# Antibody contacts on a Cognatishimia thioredoxin family protein

The target was a thioredoxin family protein from Cognatishimia, possibly one domain of it, and the binder was an antibody Fv.

Target sequence: MNRRDFMLLTAAVSTVPALGYASVDYTKGLIEKHLAAGDTVYVDFKTDWCSTCRAMARRLDVLREENPAYDKHIVFIDVDFDRWGGSSLTKKWNVPSRSTHIVLKGDQELGRVYAKSSARAIGGLLDIALEAATATS

Starting design: VH: QVQLVQSGAEVKKPGASVKVSCKASGYTFTEHTIHWVRQAPGQGLEWIGKIFPEDDSTHFNQKFEDRATLTVDRSTSTVYMELSSLRSEDTAVYYCAKSFGKAMDYWGQGTTVTVSS VL: DIQMTQSPSSLSASVGDRVTITCRTSGNIDKGLAWYQQKPGKAPKLLIYNANKLADAVPSRFSGSGSGTDYTLTISSLQPEDFATYYCQHYNGYIYTFGGGTKVEIK

The two are predicted to dock like this:
């Protein structure tokens, strides 16, 4: 049982420890595992000290609260850019900087937002992810 | 206690290669990036490149990309920097330094490389 | 690639003076900037990271400020041991770049 399964179970039973924006912290191979399982993955490359990163994350949280369909269909993963910014993960997907959100499915990137926290930018990326996640193929 | 201990001074001729080691201790080696920075006599600091020891991923200053190689031996917590096709302009002190996705908080003692005919 | 302009290249000051050193970048680095002190014959020492965070064991007379493209290192009361060269450095993106350095000489 992976951490995502455990968190889903605790979110269904617990007193809401993840407060409506349950995201999983990246560990080596986690994104690859979800992509292999056919999941649509929304990835937030961020650091704790980055004010732009926090603004983007706050916007994302607001949009997720407003439309529960996002959480039903999309896997949300946070990547600590201080830890992983020099890694093969960021090299593979060409993520040179924090303040980057990307949407992945299969072996493709479906979109990204860099250093923008508007509802249009973040919401547009979420809608790309939702469309991909709910499409029949 | 974090320590980065570098190999000793080197004297090389133009056209040769040099390989400098940087042995790390006192922290989780694979979680921190190792950078290489050089300083020619009387000059400022010049960033060469970096390696992520967990998966060997590297990035280089464009100036060095064709001549610099960074490798890791995880079993000895050691990073190696090799610079090929040496020129007299490569005479410098070479430093390794560690970071955790941000500033270089610990530095090696430096390795003097002298390139002369 | 983001370029760094550090000024001044050198300065002279007396013990007790307030000293400021500036670093300007060609693009927004969102506080991804560090300051280092280097004394002759020694490796650089980290003073400030993330633009305004004091590194461990660094005296409180050192402070950093700035955002976007303009950053400042301040020494509030210069001490004899602060004779050194100071470098800024960004860590935003794949490539890291140092400023040209500022040599601080004690009168």

The site comprised target residues W49 to T52, a stretch of helix and loop between F81 and S99, and K28. Binder residues carry H: (heavy) or L: (light), numbered sequentially along each chain; target residues have no prefix. All structures and binding outcomes here were computed, not measured. Each variant was made from, and compared with, the best design so far, called the working design.

## CDR-L3, CDR-H2 and neighboring loops

The edit Y to W at position L:94, in CDR-L3, was predicted to be helpful. The tyrosine had hydrogen-bonded to N94 and the V95 backbone and rested against V95 and P96. Tryptophan hydrogen-bonded instead to T90 and the G85 backbone and lay across T90, K91, N94, V95 and P96. Its larger ring probably covered this surface better while still offering a donor. The edit was kept.

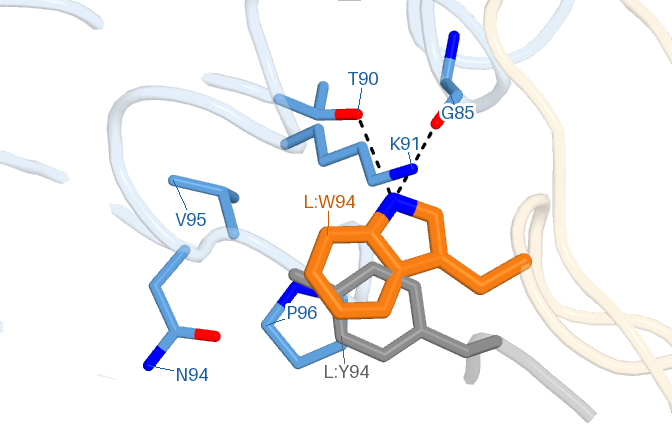
Y to W at position L:94 beside G85, T90, K91 and N94 to P96, with the old side chain gray, the new one orange and target residues blue. The close-ups each come from a single predicted structure, whose polar contacts are dashed; the text follows the consensus of the predictions, so the two can differ.

Combining T to K at position H:58 with N to S at position L:92 was predicted to be harmful. H:58 kept its backbone hydrogen bond to K91, while L:92 lost its faint contact with F81 and P96 to R98. Charge repulsion near K91 or the shorter serine could have been responsible. Both edits were dropped.

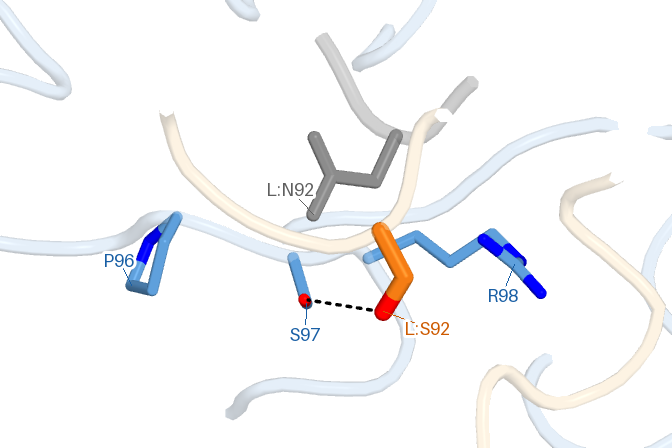
N to S at position L:92, with P96, S97 and R98.

A variant carrying E to W at position H:54 and K to Y at position H:102 was predicted to be very harmful, and was discarded. H:E54 had formed a salt bridge with R83, and H:K102, in CDR-H3, one with D82. Both charges gave way to bulky rings, and the complex could no longer be modelled reliably, so neither edit could be singled out.

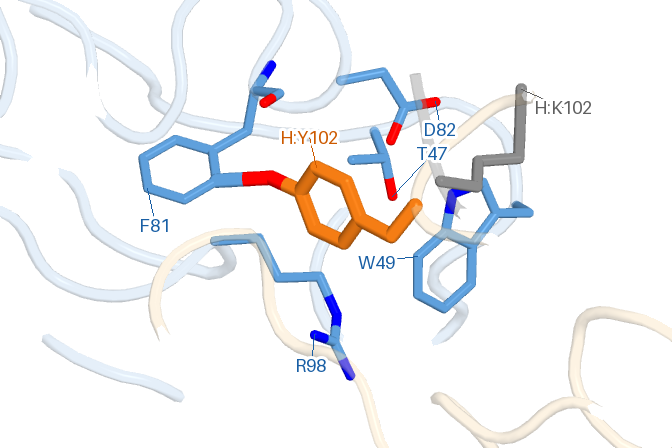
K to Y at position H:102, with W49, F81, D82 and R98.

On its own, E to L at position H:54 was predicted to be severely harmful and was not kept. No dependable binding arrangement emerged. Glutamate had lain against K28 and W84 while pairing with R83, which suggested that this basic patch needed a negative charge that leucine could not supply.

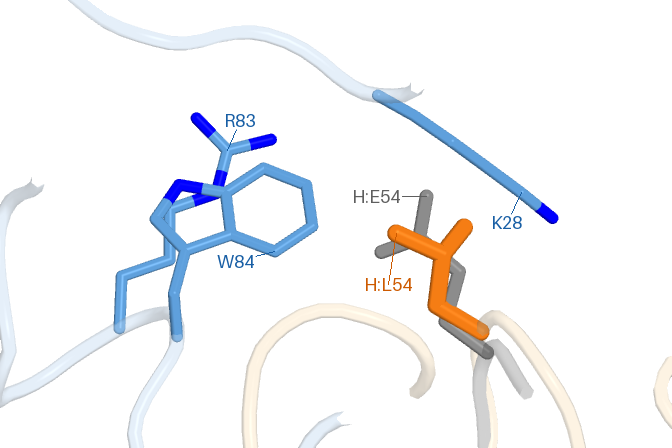
E to L at position H:54, with K28, R83 and W84.

Together, S to A at position H:57 and K to Y at position L:31 were predicted to be helpful. Alanine sat against S87 and S88 as serine had. In CDR-L1, lysine had only grazed W49, whereas tyrosine settled against it, and elsewhere H:H59 gained contact with G86. Aromatic contact with W49 was a plausible benefit, but neither edit was tested alone. Both entered the working design.

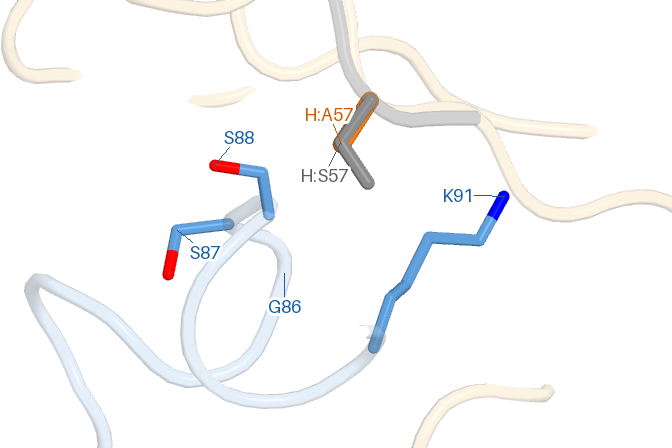
S to A at position H:57, with G86, S87, S88 and K91.

Repeated in this new background, E to L at position H:54 was again predicted to be very harmful and was rejected. With the R83 salt bridge removed, the binder's placement was once more uncertain; the added edits had evidently not made the glutamate dispensable.

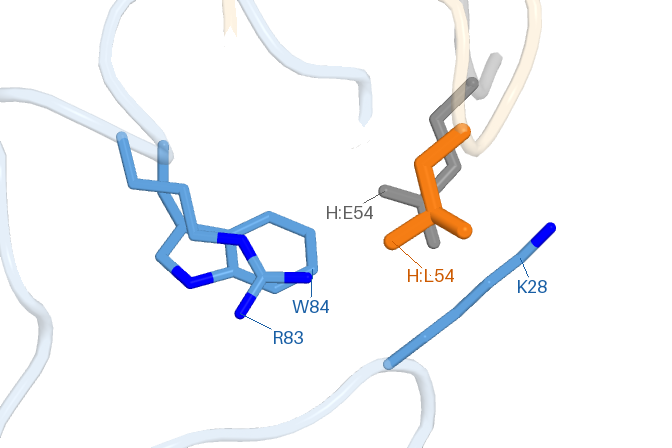
E to L at position H:54, shown again with K28, R83 and W84.

## The heavy-chain loops and the W49 contact

The edit K to G at position H:102 was predicted to be helpful and was carried forward. Glycine gave up the salt bridge and scarcely reached D82, and H:F100 lost contact with D82 and R83. Meanwhile, H:K50 gained a hydrogen bond to the G86 backbone, and the H:E54 backbone gained one to K28. Removing a long side chain may have let the loops settle differently, although the contacts did not fully explain the result.

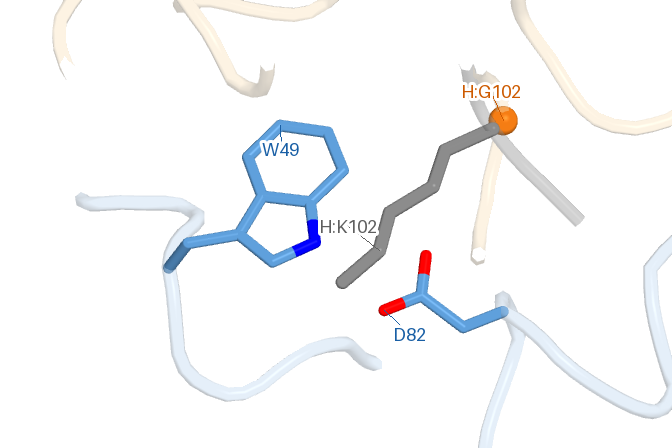
K to G at position H:102, with W49 and D82.

Pairing K to R at position H:50 with Y to P at position L:91 was predicted to be harmful. Arginine lost lysine's hydrogen bond to G86, proline made no lasting target contact, and L:Y31 also left W49. Two parts of the interface had changed at once, so the cause was unresolved. Neither edit was retained.

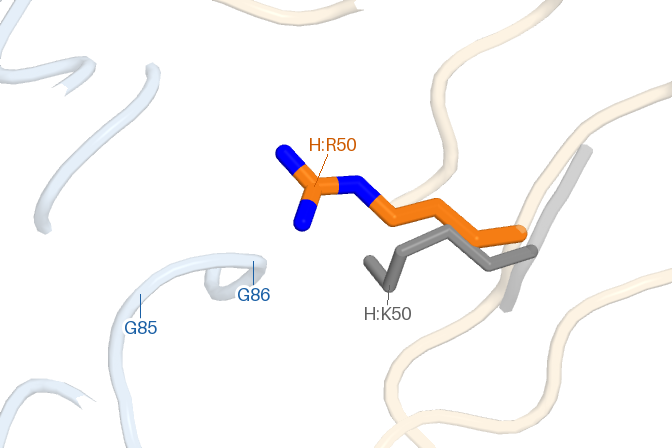
K to R at position H:50, with G85 and G86.

In CDR-H1, E to P at position H:31 was predicted to be harmful and was dropped. Glutamate had rested against R83, which proline hardly reached, and contacts from H:A57 to S88 and L:W94 to N94 disappeared. Losing an acid beside the arginine, or constraining the backbone, may have accounted for this.

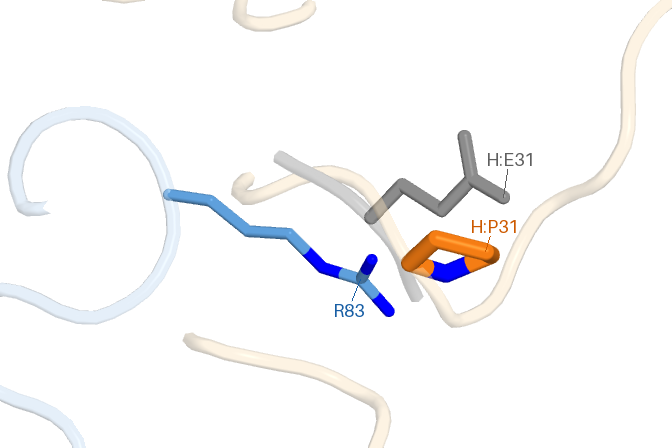
E to P at position H:31, with R83.

## The light-chain loops

A harmful effect was predicted for D to L at position L:30, in CDR-L1. Aspartate had hydrogen-bonded to S51 and to both the side chain and backbone of T52. Leucine retained only the backbone hydrogen bond to R98, consistent with this polar helical spot needing an acceptor. The working design kept its aspartate.

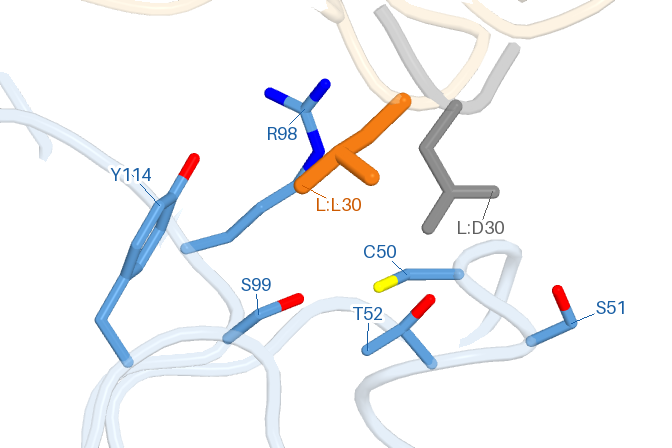
D to L at position L:30, with S51, T52, R98 and Y114.

The edit D to M at position L:30 was predicted to be very harmful and was also rejected. Methionine kept the backbone bond to R98 and reached Y114, but likewise lost the bonds to S51 and T52. Added nonpolar contact apparently could not replace them. The contacts did not explain why it fared worse than leucine.

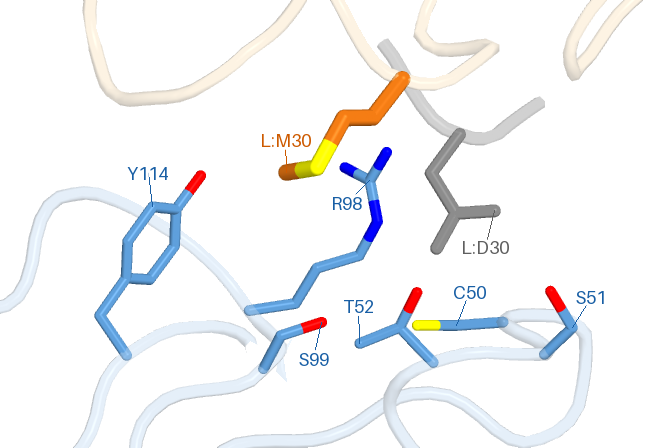
D to M at position L:30, with S51, T52, R98 and Y114.

In CDR-L3, G to H at position L:93 was predicted to be harmless, leaving the result essentially unchanged. Histidine leaned on P96, which glycine had only skimmed. L:N92 gained hydrogen bonds to S97 and R98, and L:W94 a backbone bond with P96, while H:K50 lost its bond to G86. There appeared to be room for a side chain but no net benefit, and glycine stayed.

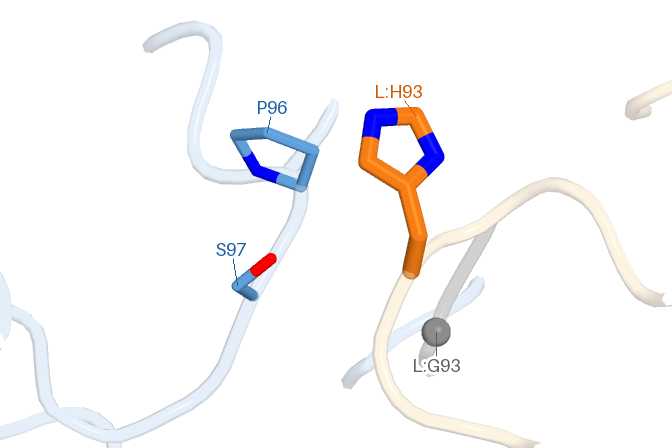
G to H at position L:93, with P96 and S97 and the old binder overlaid on the new pose.

Replacing Y with Q at position L:91 was predicted to be harmful. Tyrosine had lain against W49, whereas glutamine found no stable contact, and the hydrogen bonds from L:I29 to R98 and L:D30 to S51 were lost. As with the earlier proline, this fitted a need for a broad ring against W49. The edit was discarded.

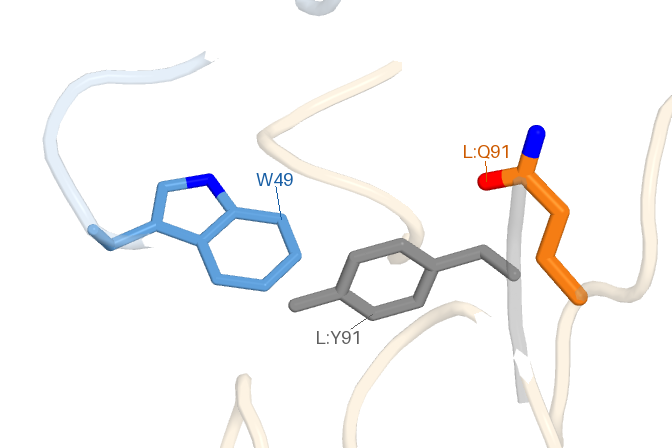
Y to Q at position L:91, with W49.

For N to I at position L:92, the predicted effect was harmful, and asparagine remained. Both side chains only brushed the target near S97 and R98, but L:W94 lost its hydrogen bonds to G85 and T90. The earlier serine variant had also lost the G85 bond, so asparagine may have helped position the loop.

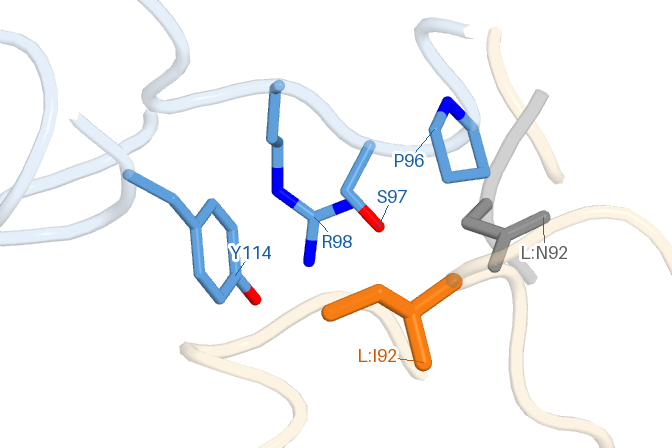
N to I at position L:92, with P96, S97, R98 and Y114.

## CDR-H2 and CDR-H3 along D82 to S88

The edit F to D at position H:52 was predicted to be harmful and was not adopted. Aspartate formed a salt bridge with R83 but gave up phenylalanine's contact with W84 and S87. H:E54 also lost W84, and H:D55 lost S87. Covering this surface seemed to matter more than adding another charge pair.

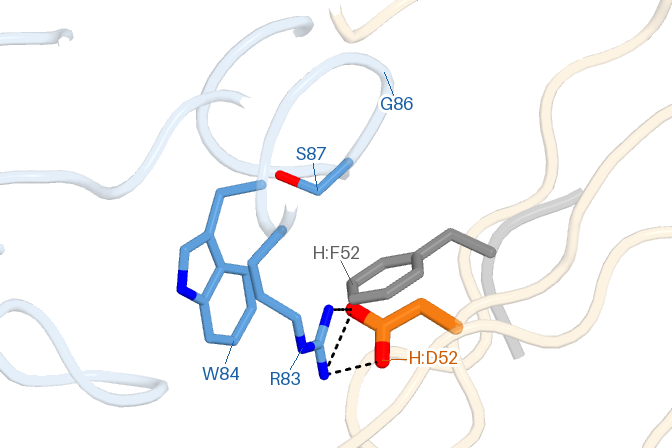
F to D at position H:52, with R83, W84, G86 and S87.

Changing A to Q at position H:57 was predicted to be harmful, so alanine was retained. Glutamine touched S87 but no longer S88, and both H:F52 and H:E54 lost contact with W84. Since serine and alanine had each fitted here, the longer side chain probably displaced CDR-H2.

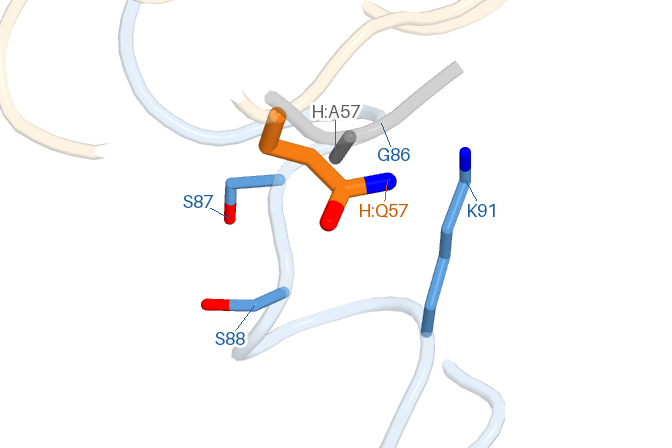
A to Q at position H:57, with G86, S87, S88 and K91.

In CDR-H3, G to N at position H:101 was predicted to be harmful and was dropped. Asparagine pressed against D82, which glycine had hardly met, and no other contacts changed. The contacts gave no clear reason, though the loop may have needed glycine's flexibility.

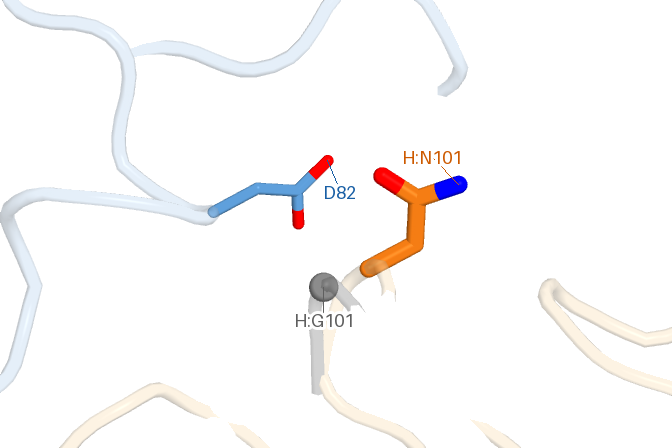
G to N at position H:101, with D82.

## The whole interface

The best design carried Y to W at position L:94, S to A at position H:57, K to Y at position L:31 and K to G at position H:102. Its interface was modelled with confidence, and its predicted binding was far better than that of the starting design.

Final design: VH: QVQLVQSGAEVKKPGASVKVSCKASGYTFTEHTIHWVRQAPGQGLEWIGKIFPEDDATHFNQKFEDRATLTVDRSTSTVYMELSSLRSEDTAVYYCAKSFGGAMDYWGQGTTVTVSS VL: DIQMTQSPSSLSASVGDRVTITCRTSGNIDYGLAWYQQKPGKAPKLLIYNANKLADAVPSRFSGSGSGTDYTLTISSLQPEDFATYYCQHYNGWIYTFGGGTKVEIK

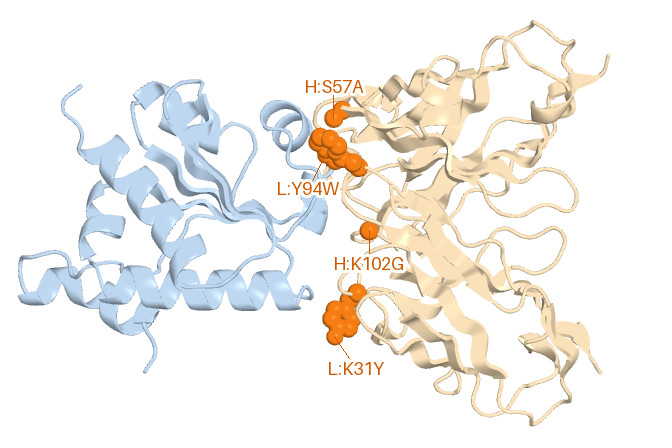
The whole final complex, with the target pale blue, the binder pale orange and side chains that differ from the start as orange spheres.

The predictions favored glutamate at H:54 against R83 and K28, and aspartate at L:30 against S51 and T52. They favored aromatic rings at L:94 across T90 to P96, at H:52 against W84 and at L:91 against W49; tyrosine at L:31 fitted that pattern, though it was tested only in a pair. H:D55, never varied, hydrogen-bonded to S88. A small residue suited H:57, glycine suited H:101 and H:102, and glutamate at H:31 and asparagine at L:92 were best left in place.

The predictions argued against nonpolar replacements for the acids at H:54 and L:30, proline at H:31, removing rings beside W49 or W84, and larger side chains at H:57 or H:101. An extra salt bridge or closer contact did not by itself improve predicted binding.